Interviewer: The target is shikimate kinase: MKLVIIFGPQASGKMTIGHALEKSTELKLFHNHMTIELLAPYFGFSSEMWRLATKFRQEIFEAAADSGLYGMIFTYVWAFDLQNDWDYIDSVCTIIEERGGEVYFVELETALEERLERNKTPHRLQHKPSKRDTARSEQNLLTTMEQHRLNSHEGEITRERYIRIDNTHLSADEAAQRIKEEFQL

The starting nanobody, numbered sequentially like the target: QVQLQESGGGLVQAGGSLRLTCALSERAISFYNVGWFRQPPGKEREFVASLDGDDDYTHYTDSVKGRFTISRDNAENTLYLQMNSLKTEDTAVYYCAAARGDGLDPDSPEVYWGQGTQVTVSS

Modelled complex:
């Protein structure tokens, strides 16, 4: 079983590239929301629901790794200054690899100006932002970049199945095609 | 670390509306999963609504679905809860919450909380 982990900062195109890769391969995109949607009708949004959602995601990775499933795509915003993020990714890799699976790492880099442009796009039905509102949103994104490291340093990721893609000027289909070709997916 | 401040609570008659605001500081709202919890008088804190910071996917508890709308404004770094058709059962202290990771488990020490805003719905 093949697990492709796509990681990068917010507004780097992780989900759009994940969908494009799913469309062009036998990989299946796995959303964290699937376990929540399964469990919430029975448990509501209790602590039990959240506990089970986390456990079921782990067990789905275990079962998929032991199955005939070709593979899965998982997206993550990895803060490389946070040990908990490292520990989580290591736990997922252990699950897959102990069962004979392979994990592929795709790090997205997107130029700051392109991420700022994507950050201006409304996520909800909102009033159009003023110039002051846009400047505040941009400052908040910049502050997060100053306070958390959302791309790895050269050589920090030591895994062999790893690619770093500057997708600033790539479409999602172009980025997905490059991933597919690099890892022969 | 992210800091959260709720506002917009108050006294309102049943059938009325309120809009709660949660201002985030120190961190961009899109870095977190965010949501609203409430604590009715004499009861445990309970989930109301959540919004995923990366893809804006939303969840609602059944008792508020169709009446409450969660949203955010990245430019203002602010989370909202629009509460319509309010009922006396909606009387509670409302808390804003933010977390990295898989969700907003209220028992997790990794969830950041605001101080709360009182909503009182009179009959």
């Amino acid at each position: 079983m093949k697990l492709v982990i796509i990681f990068g900062p917010q507004a780097s195109g992780k989900m759009t590239i994940g969908h494009a890769l799913e469309k062009s391969t036998e990989l299946k995109l796995f959303h964290n929301h699937m376990t929540i949607e399964l469990l919430a009708p029975y448990f509501g949004f209790s602590s039990e629901m959240w506990r089970l959602a986390t456990k079921f995601r782990q067990e789905i990775f275990e079962a998929a790794a032991d199955s005939g499933l070709y593979g899965m795509i998982f997206t993550y915003v990895w803060a490389f200054d946070l040990q908990n993020d490292w520990d989580y990714i290591d736990s997922v890799c252990t699950i897959i690899e102990e069962r004979g699976g392979e994990v592929y790492f795709v790090e997205l880099e997107t130029a700051l100006e392109e991420r700022l442009e994507r950050n201006k796009t409304p996520h909800r039905l909102q009033h159009k932002p003023s110039k002051r509102d846009t400047a505040r949103s941009e400052q908040n994104l910049l502050t997060t970049m100053e306070q958390h490291r959302l791309n790895s340093h050269e050589g920090e990721i030591t895994r062999e199945r790893y690619i770093r893609i500057d997708n600033t000027h790539l479409s999602a289909d172009e980025a997905a095609q490059r991933i597919k070709e690099e890892f022969q997916l | 670390q992210v800091q959260l401040q709720e506002s917009g609570g108050g006294l309102v008659q049943a059938g009325g509306s309120l809009r709660l605001t949660c201002a985030l500081s120190e961190r961009a709202i899109s870095f977190y999963n965010v949501g609203w919890f409430r604590q009715p008088p004499g009861k445990e804190r309970e989930f109301v609504a959540s919004l995923d910071g990366d893809d804006d996917y939303t969840h609602y508890t059944d008792s508020v679905k169709g009446r409450f709308t969660i949203s955010r404004d990245n430019a203002e770094n602010t989370l909202y809860l629009q509460m319509n058709s309010l009922k006396t059962e909606d009387t509670a202290v409302y808390y804003c919450a933010a977390a990295r990771g898989d969700g907003l488990d209220p028992d997790s020490p990794e969830v950041y909380w605001g101080q709360g805003t009182q909503v009182t719905v009179s009959s």

Designer: All structures and outcomes here are computed, with effects judged by a model's score for the interface rather than by experiment.

Interviewer: The first variant changes binder Glu26 to Ser, Asp56 to Ser and Pro106 to Gly. Glu26's backbone hydrogen-bonds to target Gln147, Asp56 has no steady partner, and Pro106 grazes target Ser47 and Trp50.

Designer: It is inferior by the score, so the start remains our reference. The model cannot place it reliably. Glycine may loosen CDR3, but no mutation is isolated.

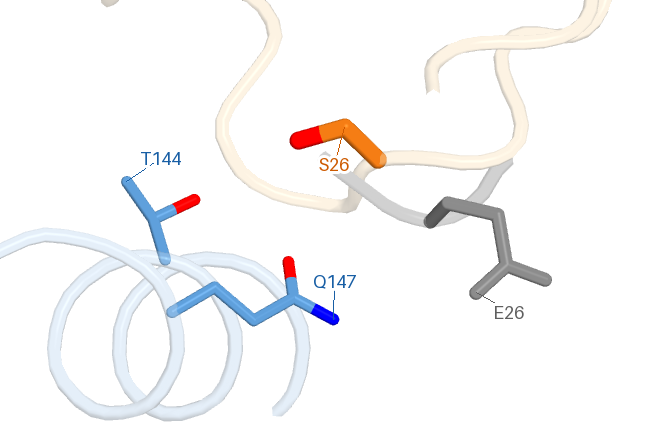
Glu26 to Ser, overlaid on the earlier pose near target Thr144 and Gln147, with the old side chain gray, the new orange and the target blue. Each close-up shows one of several predicted models, with close polar atoms joined by dashes; a bond that most other predictions lack is treated as absent in the text.

Interviewer: What about Glu26 to Gln, Asp54 to Phe and Asp107 to Ser? Besides Glu26's bond, Asp54 has a salt bridge to target Lys14, and Asp107 hydrogen-bonds to target Ser47.

Designer: That is less likely to bind, by the model. Its pose is uncertain; phenylalanine cannot keep the salt bridge, which may contribute.

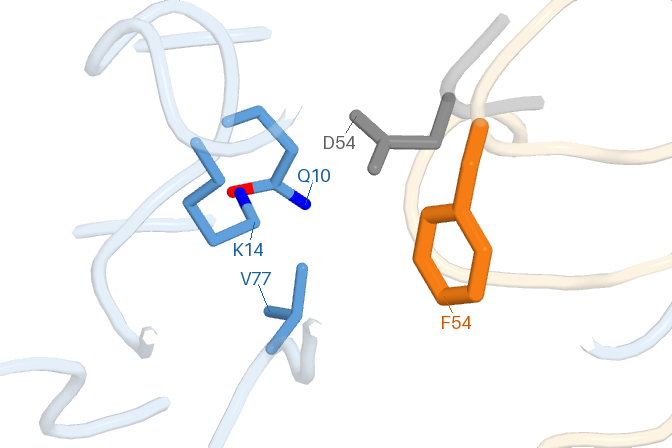
Asp54 to Phe, with target Gln10, Lys14 and Val77.

Interviewer: Take Arg27 to Asn, Ser30 to Asp and Asp102 to Tyr. Arg27 brushes the target's Gln147 and His148, Ser30 brushes its Gln10, and Asp102 pairs with its Arg57.

Designer: The set is predicted to be neutral and is not kept. Asn27 hydrogen-bonds to target Gln147, Asp30 makes little contact, and Tyr102 lies against target Asn32, Arg57, Phe74 and Tyr88. That packing may offset the lost salt bridge.

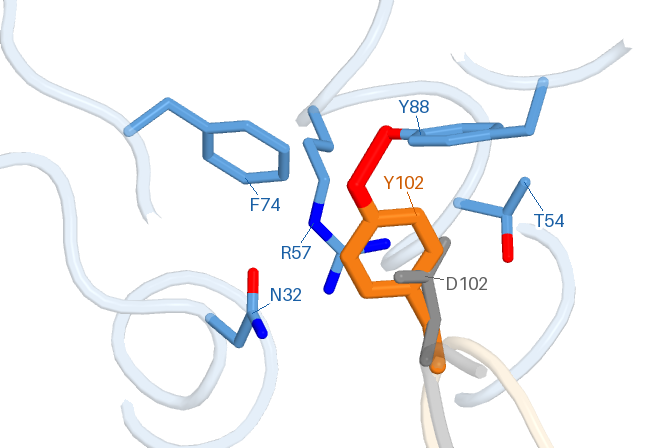
Asp102 to Tyr, with target Asn32, Arg57, Phe74 and Tyr88.

Interviewer: And Glu26 to Asn, Ala28 to Leu and Asp56 to Tyr? Glu26 has its backbone bond, Ala28 skims target Asn140 and Thr144, and Asp56 is free.

Designer: They are expected to reduce affinity greatly. No dependable pose emerges, so contacts cannot tell us why.

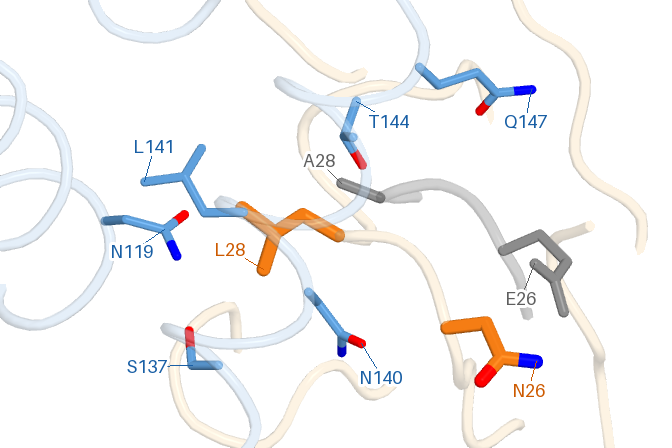
Ala28 to Leu and Glu26 to Asn, with target Asn140, Thr144 and Gln147.

Interviewer: Suppose Asp56 to Tyr comes with Tyr57 to Ser and Leu104 to Ile. Tyr57 rests on target His33 and Glu37, hydrogen-bonding to the latter, while Leu104 grazes target Trp50.

Designer: By the score, that is far inferior. The docking is unresolved, perhaps partly because serine cannot cover target His33 as a ring does.

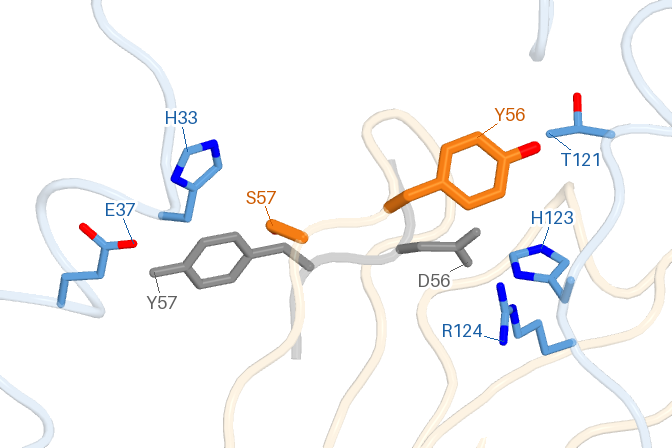
Tyr57 to Ser and Asp56 to Tyr, with target His33, Glu37 and Arg124.

Interviewer: How do Ser30 to Ala, Tyr57 to Asp and Leu104 to Asn fare? They replace that same ring and the light contacts with target Gln10 and Trp50.

Designer: They are predicted to be strongly deleterious, with no trustworthy pose. Aspartate could repel target Glu37, and asparagine offers target Trp50 less nonpolar surface.

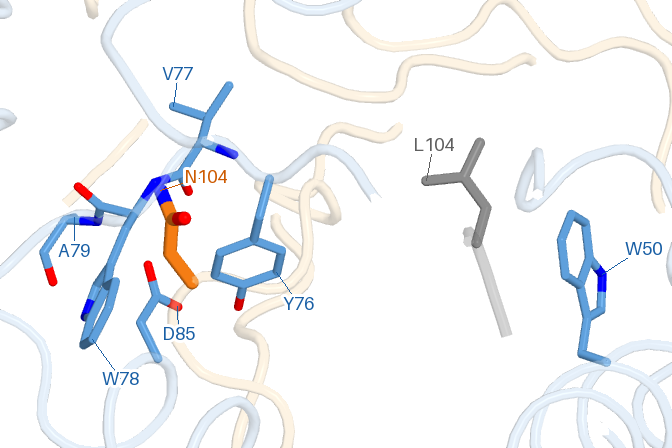
Leu104 to Asn, overlaid on the earlier pose, with target Trp50, Tyr76 and Val77.

Interviewer: Consider Asp54 to Gly, Tyr57 to Arg and Gly103 to Met. The first two engage target Lys14, His33 and Glu37; Gly103 only skims target Trp50.

Designer: The model finds it less likely to bind and settles on no pose. Losing both the salt bridge and the ring could be responsible.

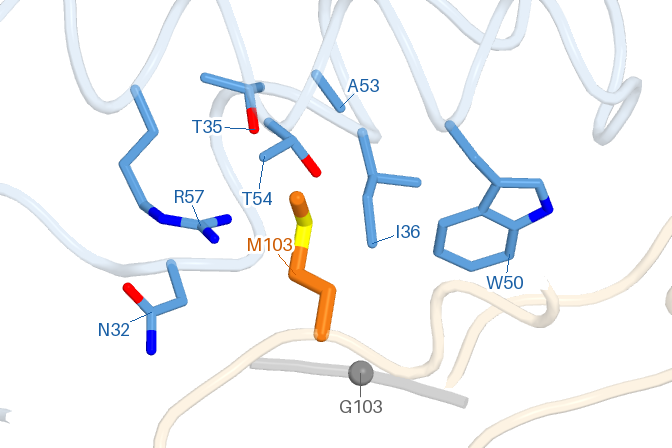
Gly103 to Met, with target Ile36, Trp50, Ala53 and Arg57.

Interviewer: What does Phe31 to Leu do alone? This CDR1 ring sits against target His148 and Leu150.

Designer: It is expected to enhance affinity and becomes the reference. The pose shifts: Leu31 meets target Thr144 and His148, and binder Ser30 now hydrogen-bonds to that threonine. The smaller side chain probably lets CDR1 settle against the helix, outweighing a lost salt bridge between binder Glu76 and target Arg136.

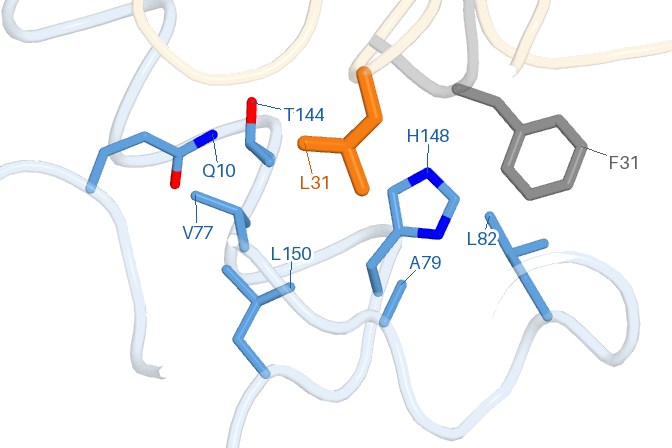
Phe31 to Leu, with the old binder overlaid on the new pose, beside target Thr144, His148 and Leu150.

Interviewer: And Asp55 to Pro? Asp55 hydrogen-bonds to target His33 and, through its backbone, to target Arg124.

Designer: Proline is predicted to be deleterious. It merely brushes target Met15, and binder Asp52 also loses its bond to target His33. Disrupting this polar network likely costs more than contacts gained elsewhere repay.

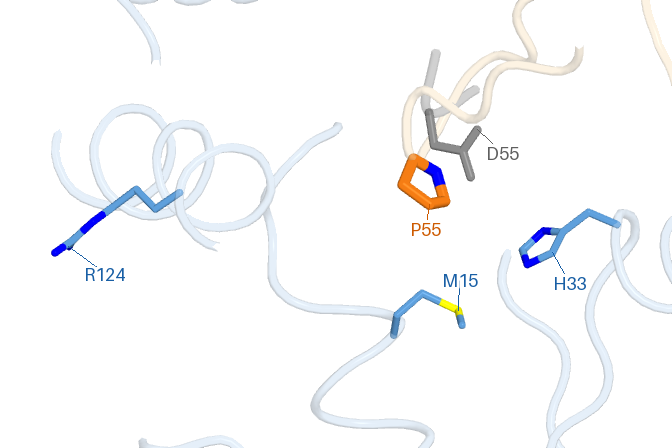
Asp55 to Pro, with target Met15, His33 and Arg124.

Interviewer: Take Ala28 to Thr, Arg100 to Glu and Gly103 to Tyr. Ala28 and Gly103 graze target Gln147 and Trp50 respectively; Arg100 leans on target Leu82 and forms a salt bridge with target Asp85.

Designer: This variant is inferior by the score. Thr28 packs against target Gln147, and Tyr103 against target Trp50, Thr54 and Arg57, but the salt bridges from binder positions 100 and 102 vanish. Charge reversal near target Asp85 is a likely cost.

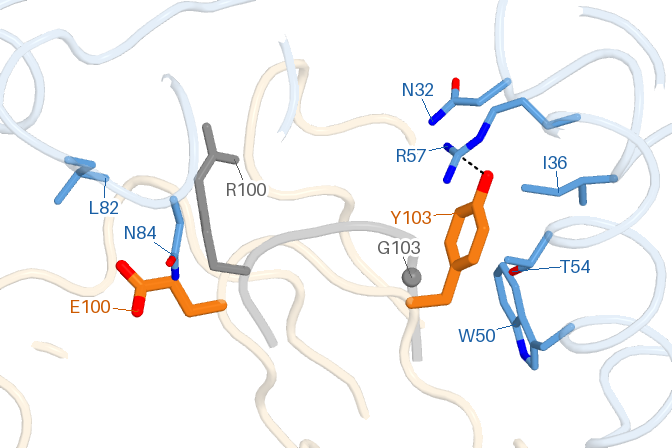
Gly103 to Tyr and Arg100 to Glu, with target Trp50, Arg57, Leu82 and Asn84.

Interviewer: What about just Arg100 to Ala, at that contact with target Leu82 and Asp85?

Designer: It is much less likely to bind, by the model, and has no reliable placement. This isolates the arginine, whose reach and positive charge appear to anchor CDR3.

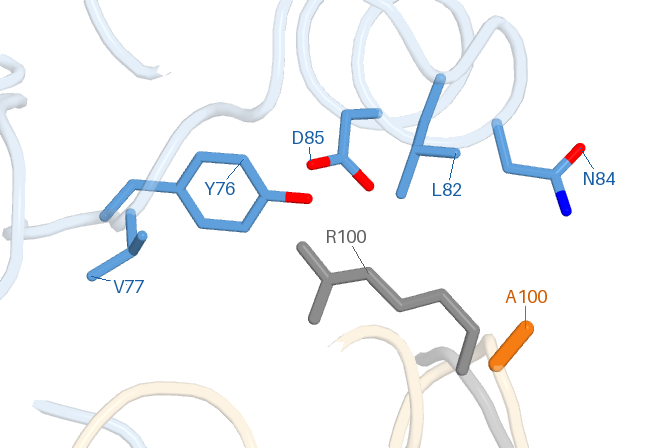
Arg100 to Ala, overlaid on the earlier pose, with target Tyr76, Leu82 and Asp85.

Interviewer: Now Leu31 to Ile, Asp105 to Glu and Asp107 to Ile. Leu31 touches target Thr144 and His148, both aspartates hydrogen-bond to target Ser47, and Asp105 also contacts target Trp50.

Designer: Expect a sharp reduction in affinity. With the pose undetermined, either isoleucine's branching at 31 or disturbed polar contacts might explain it.

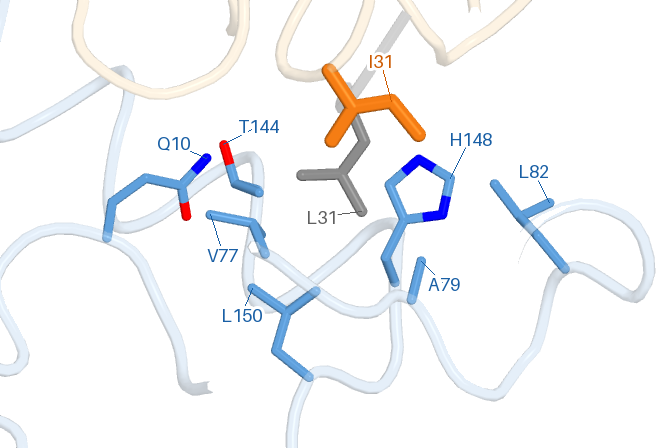
Leu31 to Ile, with target Val77, Thr144 and His148.

Interviewer: And Ala28 to Gly, where the alanine lightly touches target Gln147?

Designer: The score is about unchanged, so the reference stays. Gly28 gains a backbone hydrogen bond to target His148, and the methyl group seems dispensable.

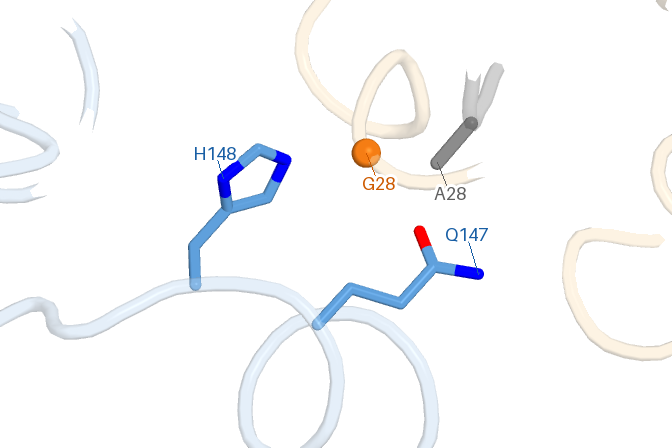
Ala28 to Gly, with target Gln147 and His148.

Interviewer: Consider Ser30 to Asp, Asp56 to Gly and Asp102 to Pro. Ser30 hydrogen-bonds to the target's Thr144 and Gln147, Asp56 skims its Gln126 and Asn140, and Asp102 pairs with its Arg57.

Designer: The combination is predicted to be severely deleterious and yields no convincing pose. Asp30 was tolerated in an earlier variant, but since the pose shifted, this position may need serine's small hydroxyl.

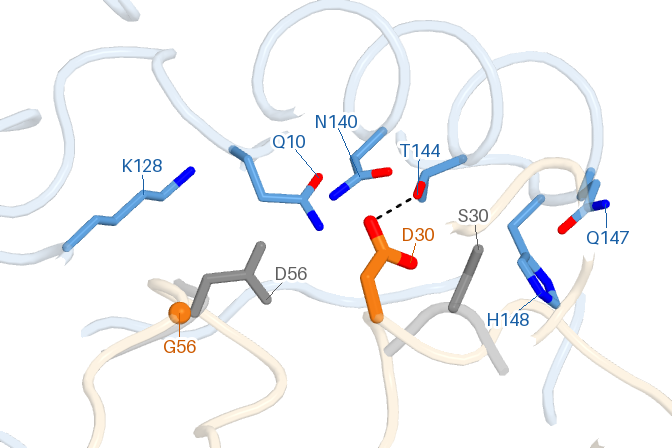
Ser30 to Asp and Asp56 to Gly, with target Asn140, Thr144 and Gln147.

Interviewer: What if Asp102 to Pro accompanies Tyr57 to Phe and Gly103 to Leu? Asp102 has its salt bridge, Tyr57 contacts target His33 and Gln126 and hydrogen-bonds to target Glu37, and Gly103 grazes target Trp50.

Designer: That is superior by the score, and all three enter the reference. Phe57 keeps the ring contacts without the hydrogen bond. Pro102 rests on target Arg57 and Tyr88, and Leu103 on target Ile36, Ala53 and Arg57. Nonpolar packing plausibly outweighs the lost polar bonds, though credit cannot be divided. Evidently Pro102 can be accommodated.

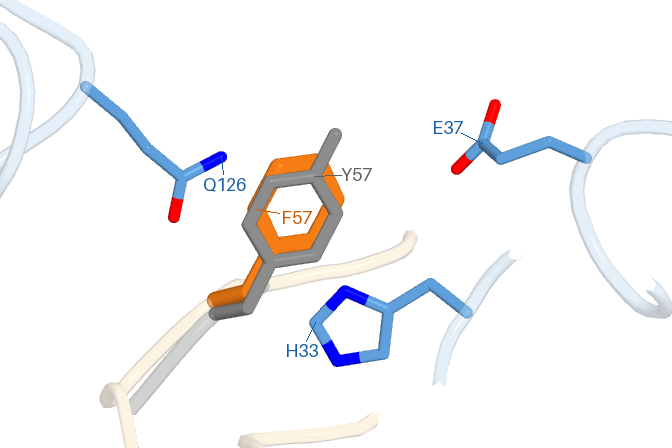
Tyr57 to Phe, with target His33, Glu37 and Gln126.

Interviewer: And Ala99 to Arg, Asp107 to Asn and Val111 to Thr? Only Asp107 touches the target, faintly, at Ser47.

Designer: The model makes it more likely to bind, so these are kept. Asn107 brushes target Ser47, Trp50 and Arg51, while Arg99 and Thr111 have no steady partners. Binder Arg100 gains packing with target Tyr76, and binder Leu104 with target Trp50. CDR3 may be subtly reshaped, but the mutated residues' own contacts don't explain the gain.

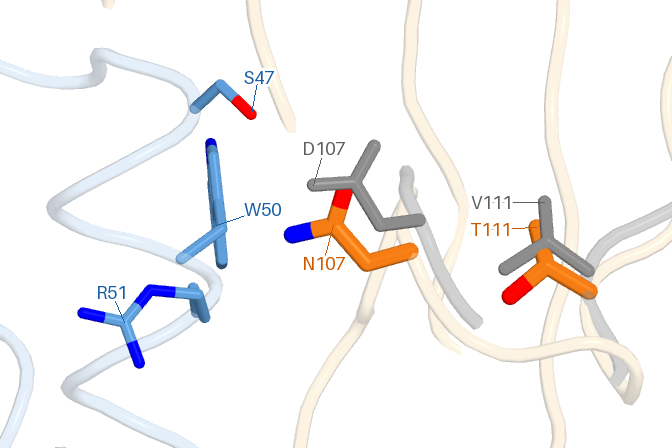
Asp107 to Asn and Val111 to Thr, with target Ser47, Trp50 and Arg51.

Interviewer: Which design is best overall?

Designer: That last variant, far superior to the start by the score, with a confidently predicted interface. It carries Leu31, Phe57, Arg99, Pro102, Leu103, Asn107 and Thr111: QVQLQESGGGLVQAGGSLRLTCALSERAISLYNVGWFRQPPGKEREFVASLDGDDDFTHYTDSVKGRFTISRDNAENTLYLQMNSLKTEDTAVYYCAARRGPLLDPNSPETYWGQGTQVTVSS

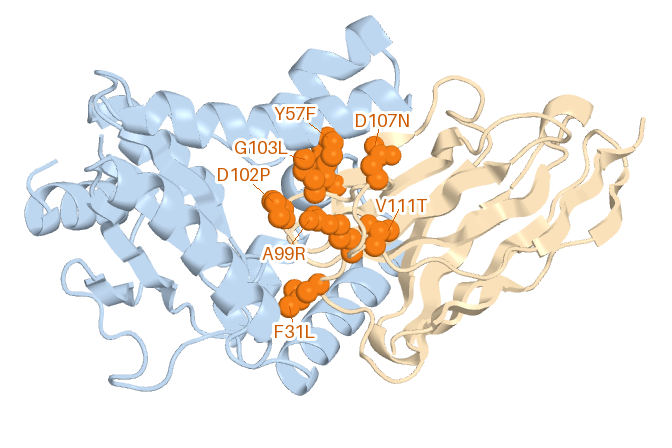
The final complex, target pale blue and binder pale orange, with side chains that differ from the start as orange spheres.

Interviewer: What does this target want from a binder?

Designer: The predictions most clearly favor arginine at binder position 100, facing target Asp85; leucine over phenylalanine at 31, against target Val77, Thr144 and His148; and aspartate over proline at 55, near target Arg124.

Evidence from combined mutations also favors serine at 30, bonding to target Thr144 and Gln147, and an aromatic ring at 57 over target His33. Nonpolar residues at 102 to 104 suit the target patch of Ile36, Trp50, Ala53 and Tyr88.

Avoid removing or reversing the charge at binder position 100, and be wary of replacing the ring at 57 with small or charged residues. Extra contacts alone do not ensure better predicted binding.